A nanobody against an exonuclease domain from Psychroflexus

The surface covered by the nanobody lay on an exonuclease domain-containing protein from Psychroflexus and consisted largely of loops, with contributions from helices and strands. It offered a nonpolar patch of leucine, proline and phenylalanine, several aspartates, and a loop bearing histidine, proline and glutamine. All structures and binding outcomes described here were computed, and none was measured.

Target sequence: MNWLKNIFTDTSNYPDYWKDYAAAFQQKNKQRVVVLDSETTGLNPAKDKILSIGAVALHETIISVKDQFSVLVKQDFNSAESVLIHGIVKNSSHDYLTEAEAIQQLLEFIGSAKIIGHHIQFDIHMINLVLKKLNLPNLKNKVEDTSDLYAKFKGVHHPIQKSLDDLCTEFNIPKKDRHTALGDAFLTAQVYQRLLIQ

Starting nanobody sequence: QVQLVESGGGLVQAGGSLRLSCAASGFLISLNWMYWYRQAPGKEREWVAAINRDGSYTEYADSVKGRFTISRDNAKNTVYLQMNSLKPEDTAVYYCYVGFKGRYWGQGTQVTVSA

Numbering is sequential along each chain and follows no antibody scheme. In the starting model, the binder's CDR1 laid L28 and L31 on the nonpolar patch and its rim, and W33 against target H158 and P159. In CDR2, R53 paired with target D145 and D148. In CDR3, F100 rested on target L43 and F122, while K101 and R103 reached target aspartates. Each design was made from the best one so far, called the reference, and compared with it.

Carrying G to E at position 26, the binder was predicted to bind better than the starting design. This CDR1 glycine had only grazed target L43 and N44. The glutamate formed a salt bridge with target K47 and hydrogen bonds with N44, including one between backbones, although binder Y57 lost contact with target H157. An acid facing a lysine and an amide probably made use of a polar site that glycine had left vacant. The design became the reference.

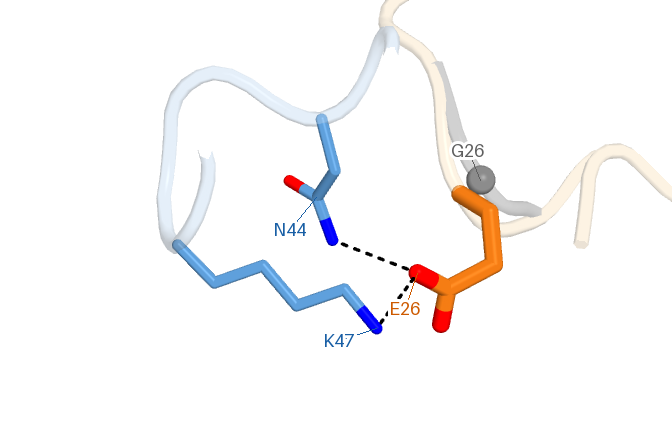
G to E at binder position 26, with the old residue in gray, the new side chain in orange, and target N44 and K47 in blue. Only one of the repeated predictions is pictured each time, with dashes for its possible hydrogen bonds; the description keeps to bonds found in a majority of the models.

The binder with L to M at position 31 was a weaker predicted hit than the reference. Both side chains lay against target Q121, F122 and H125. Nearby, binder L28 lost its contact with target H125, and the backbone of binder F100 gained a hydrogen bond to target H119. The longer, more flexible methionine may have fitted this site less snugly than the branched leucine, which was kept.

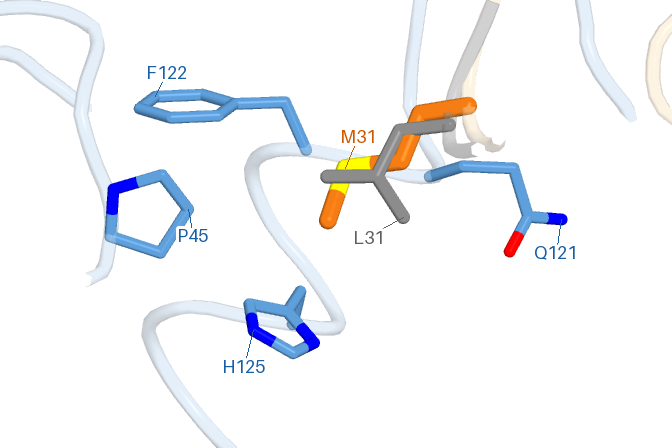
L to M at binder position 31, with target P45, Q121, F122 and H125.

Modeling suggested that, upon changing L to P at position 28, the binder lost much of its affinity. Leucine had spanned target P45 and H125, whereas proline reached only P45. The shorter reach probably contributed, and the proline ring may also have constrained the CDR1 backbone unfavorably. The edit was discarded.

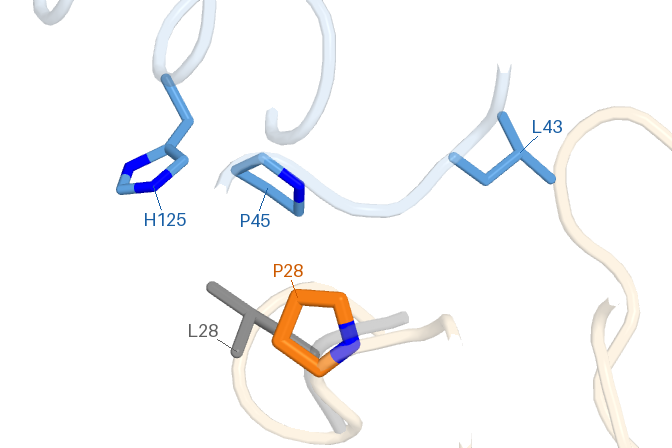
L to P at binder position 28, with target L43, P45 and H125.

Introducing L to R at position 31 sharply decreased the predicted affinity. Leucine had nestled against target Q121, F122 and H125, but the arginine variant could not be placed reliably, so its contacts were unknown. A long, charged side chain was plausibly ill suited to a site where leucine had covered aromatic rings. The reference stood.

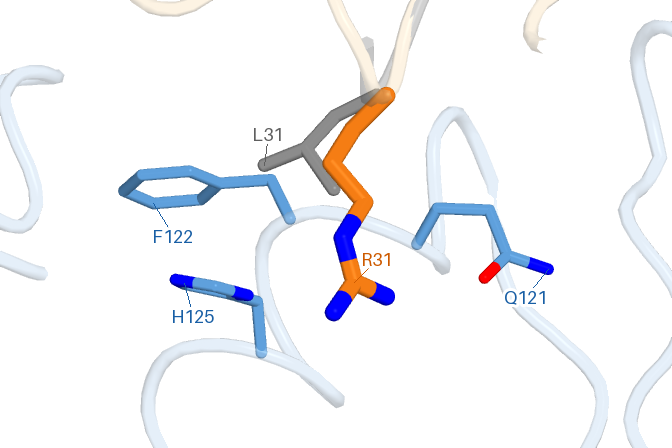
L to R at binder position 31, laid onto the earlier design's pose, with target Q121, F122 and H125.

The edit R to K at position 53 weakened predicted binding. Arginine had leaned on target Q121 and formed salt bridges with D145 and D148, while lysine merely brushed Q121. Positive charge alone was apparently insufficient, and the greater reach and broad hydrogen-bonding edge of the guanidinium group probably mattered. Arginine stayed.

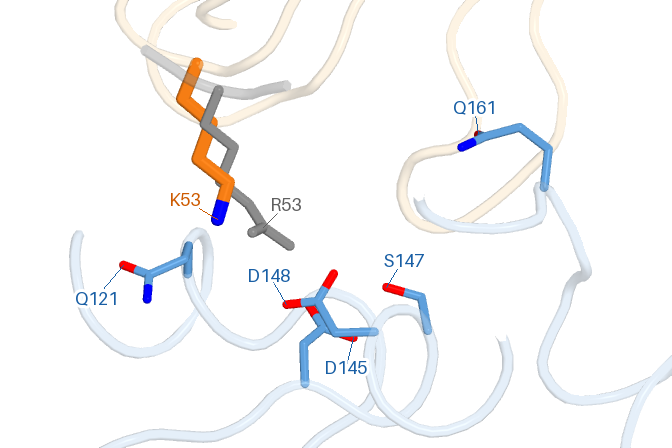
R to K at binder position 53, with target Q121, D145, S147, D148 and Q161.

For G to E at position 99, the prediction read as a gain in affinity. This CDR3 glycine had held target H119 through a backbone hydrogen bond. Glutamate kept that bond, added another to H119 through its side chain, and lay along target Q161, K162 and S163. These additions apparently outweighed a cost at binder K101, which lost its hydrogen bond to the backbone of target H118 and its packing against H119. The design, bearing both E26 and E99, became the reference.

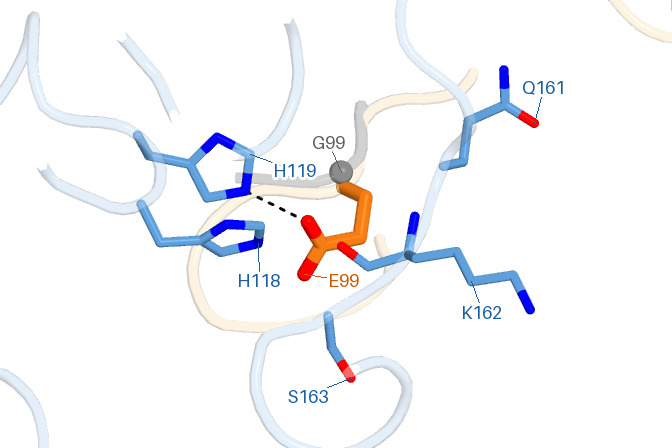
G to E at binder position 99, with target H118, H119, Q161, K162 and S163.

Carrying L to A at position 28, the binder was predicted to bind worse than the reference. Like proline, alanine touched target P45 but fell short of H125. Since alanine lacks proline's backbone constraint, the result suggested that nonpolar bulk had a value of its own here. Leucine was retained.

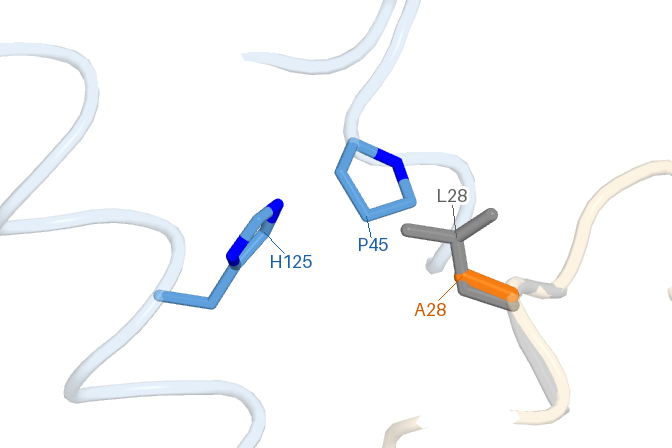
L to A at binder position 28, with target P45 and H125.

The binder with W to I at position 33 was a stronger predicted hit than the reference. Tryptophan had covered target H158 and P159, and isoleucine kept only P159. Elsewhere, binder Y57 settled against target H158, binder R53 gained a hydrogen bond to target S147, and the backbone bond between binder E26 and target N44 re-formed, while binder E59 left target H157. The smaller side chain may have let its neighbors seat more closely. The design became the reference, with I33 joining E26 and E99.

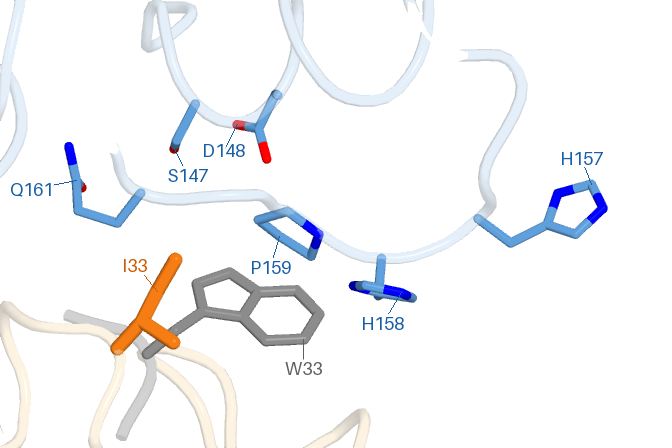
W to I at binder position 33, with target S147, D148, H157, H158, P159 and Q161.

Modeling suggested that, upon reverting E to G at position 99, the binder suffered a large loss of affinity. Glutamate had bonded to target H119 and touched S163, whereas glycine offered backbone hydrogen bonds to H119 and Q161. Binder K101 gained a salt bridge with target D123, but binder L31 and R53 lost their respective contacts with target Q121 and S147. The reversal supported the value of the glutamate side chain, which was kept.

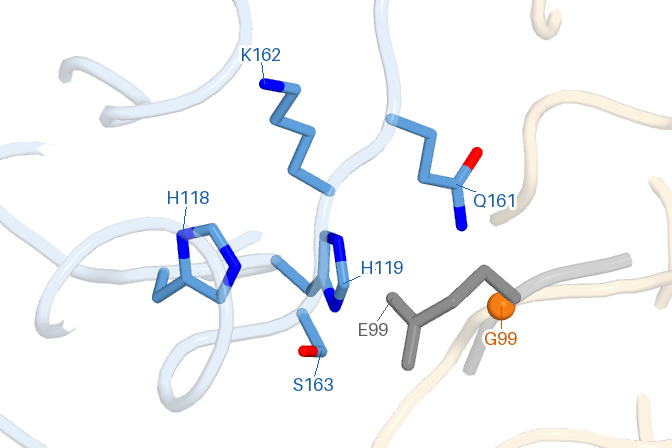
E to G at binder position 99, with target H118, H119, Q161, K162 and S163.

Introducing F to I at position 100 greatly decreased the predicted affinity. The phenyl ring had touched target L43, H119 and F122 together, and isoleucine missed H119. Binder L31 and R53 again let go of target Q121 and S147. New backbone hydrogen bonds from binder E99 and a salt bridge from binder K101 to target D123 did not compensate. The site appeared to favor a broad, flat ring, and phenylalanine stayed.

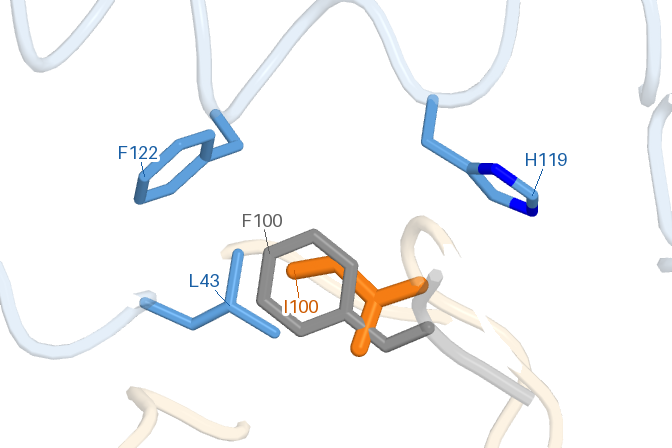
F to I at binder position 100, with target L43, H119 and F122.

The edit I to M at position 33 severely weakened predicted binding. Methionine kept the contact with target P159 and extended to Q161. Binder N32 gained a hydrogen bond to target H119, and binder K101 engaged target F122 and D123, while binder R53 lost its bond to target S147. That loss and methionine's flexibility may have contributed, but the contacts did not explain so large a drop. The reference was unchanged.

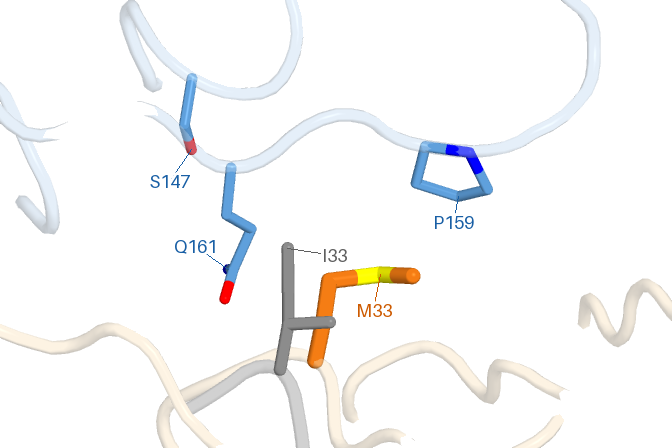
I to M at binder position 33, with target S147, P159 and Q161.

For I to Y at position 33, the prediction read as a loss in affinity. Tyrosine added target Q161 to the existing P159 contact, and binder E99 and K101 also gained contacts. However, binder R53 and Y57 lost the links to target S147 and H158 that had appeared with isoleucine. A bulky ring here, as with tryptophan, may have hindered the seating of CDR2. The edit was not carried forward.

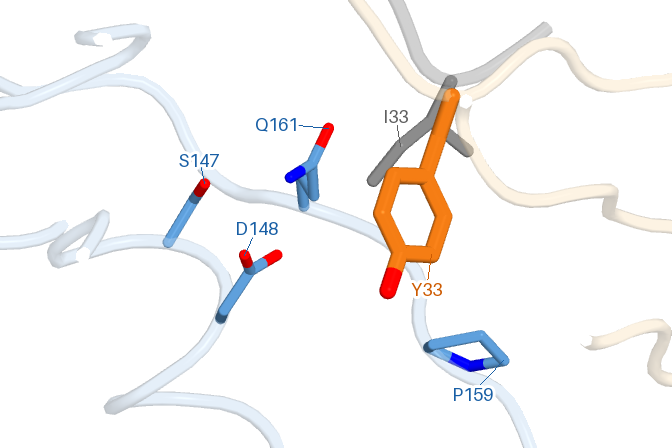
I to Y at binder position 33, with target S147, D148, P159 and Q161.

Carrying I to K at position 33, the binder was expected to bind worse than the reference. Lysine exchanged packing against target P159 for a salt bridge with target D148. Binder Y35 took up P159 and binder K101 met target F122, but binder R53 and Y57 again lost target S147 and H158, and binder E26 came near the like charge of target D48. The new ion pair probably did not repay these changes and the cost of stripping water from its charges. Isoleucine remained.

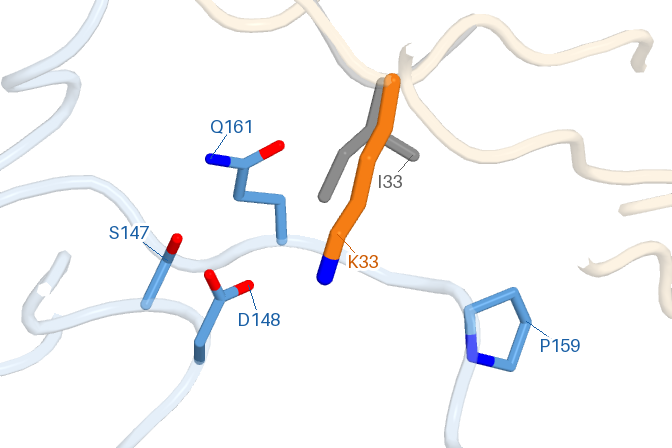
I to K at binder position 33, with target S147, D148, P159 and Q161.

The binder with F to L at position 100 was a far weaker predicted hit than the reference. Leucine retained target L43 and H119 but lost F122, and added contacts from binder E99 and K101 did not make up the difference. Isoleucine and leucine had thus each missed a different target ring, suggesting that the breadth of phenylalanine was needed to span the site. The edit was dropped.

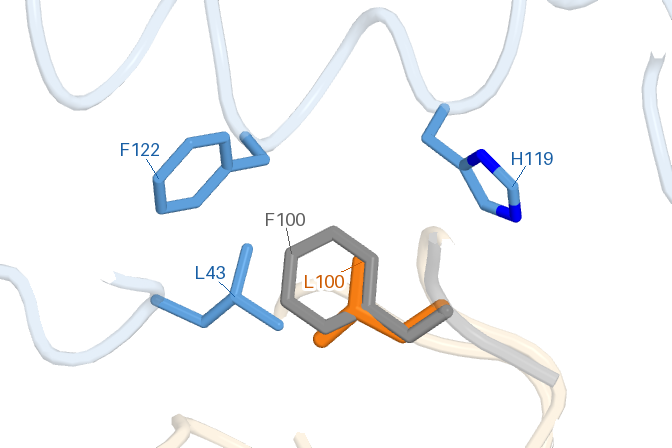
F to L at binder position 100, with target L43, H119 and F122.

Modeling suggested that, upon changing I to V at position 33, the binder lost affinity. Both residues rested on target P159, and nothing shifted elsewhere, so the contacts did not explain the result. Valine, smaller by one carbon, may simply have filled the space less completely. The reference stood.

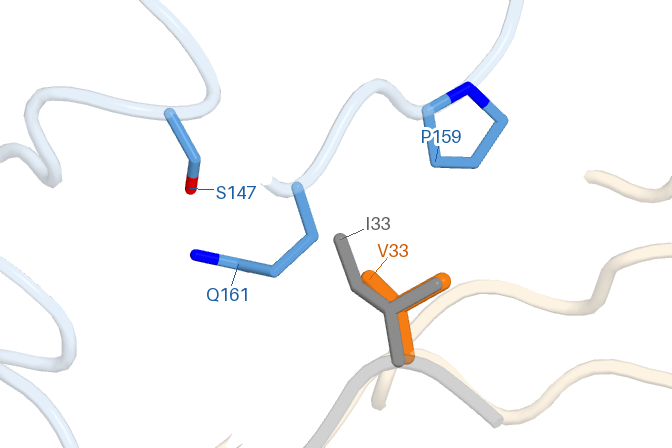
I to V at binder position 33, with target S147, P159 and Q161.

Introducing R to S at position 103 left the predicted affinity about unchanged. Arginine had formed a salt bridge with target D166, whereas serine made no lasting contact. Binder E99 meanwhile traded its hydrogen bond to target H119 for packing against Q161. The salt bridge apparently contributed little on balance, as is common when water competes for both charges. With no gain, the reference kept its arginine.

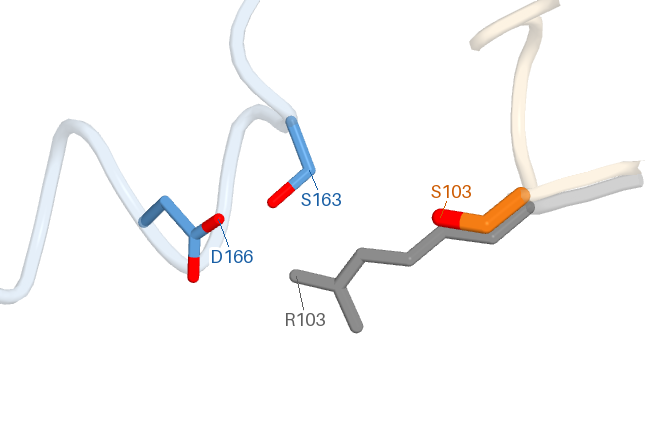
R to S at binder position 103, with target S163 and D166.

The edit Y to L at position 104 greatly weakened predicted binding. This CDR3 tyrosine had only skimmed target L43, and leucine had no persistent contact with the target. So small a change at the interface did not account for the outcome. Tyrosine may instead have supported the shape of CDR3 from within the binder, and it was retained.

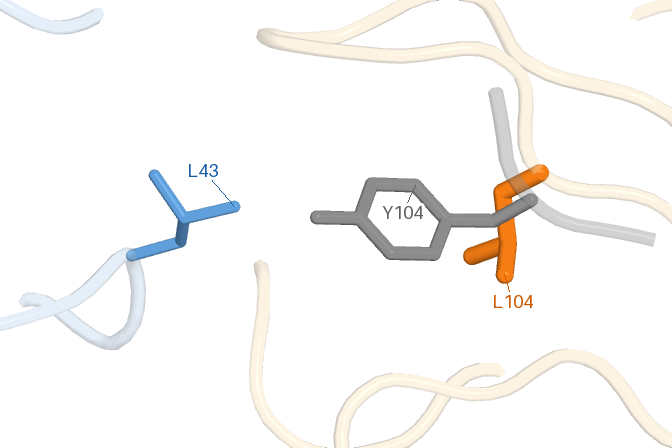
Y to L at binder position 104, with target L43.

The best design overall combined G to E at position 26, W to I at position 33 and G to E at position 99. It was predicted to bind far better than the starting nanobody, and its interface was modeled with confidence.

Final nanobody sequence: QVQLVESGGGLVQAGGSLRLSCAASEFLISLNIMYWYRQAPGKEREWVAAINRDGSYTEYADSVKGRFTISRDNAKNTVYLQMNSLKPEDTAVYYCYVEFKGRYWGQGTQVTVSA

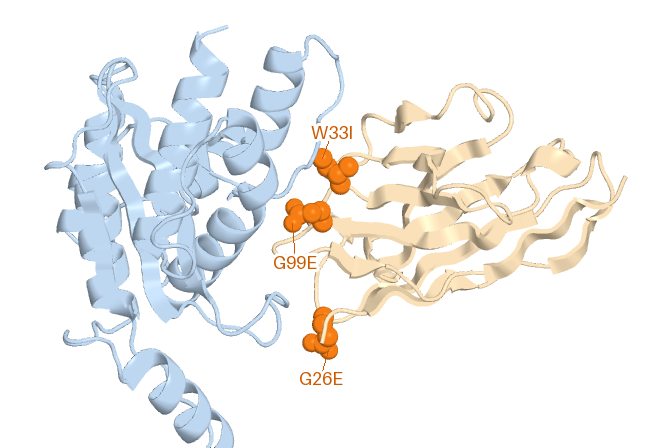
The whole final complex, with the target in pale blue, the binder in pale orange, and the changed binder side chains E26, I33 and E99 as orange spheres.

On this target, the predictions favored a nonpolar center flanked by well-placed polar groups. The center called for an aromatic ring at binder position 100, spanning target L43, H119 and F122, and for leucines at binder positions 28 and 31, beside target P45, F122 and H125. Around it, the preferred binder residues were glutamate at 26 for target N44 and K47, glutamate at 99 for target H119 and S163, and arginine at 53 for the region around target D145. Binder position 33 did best with a medium-sized, branched isoleucine against target P159. Tyrosine was favored over leucine at binder position 104 despite its scant contact, whereas position 103 tolerated serine.

In the binder, the predictions argued against shorter side chains at 28, methionine or arginine at 31, lysine at 53, glycine at 99, aliphatic replacements at 100, and aromatic, long flexible or smaller residues at 33. Even conservative exchanges often lowered predicted affinity, so the fit of each side chain appeared to matter as much as its chemical class.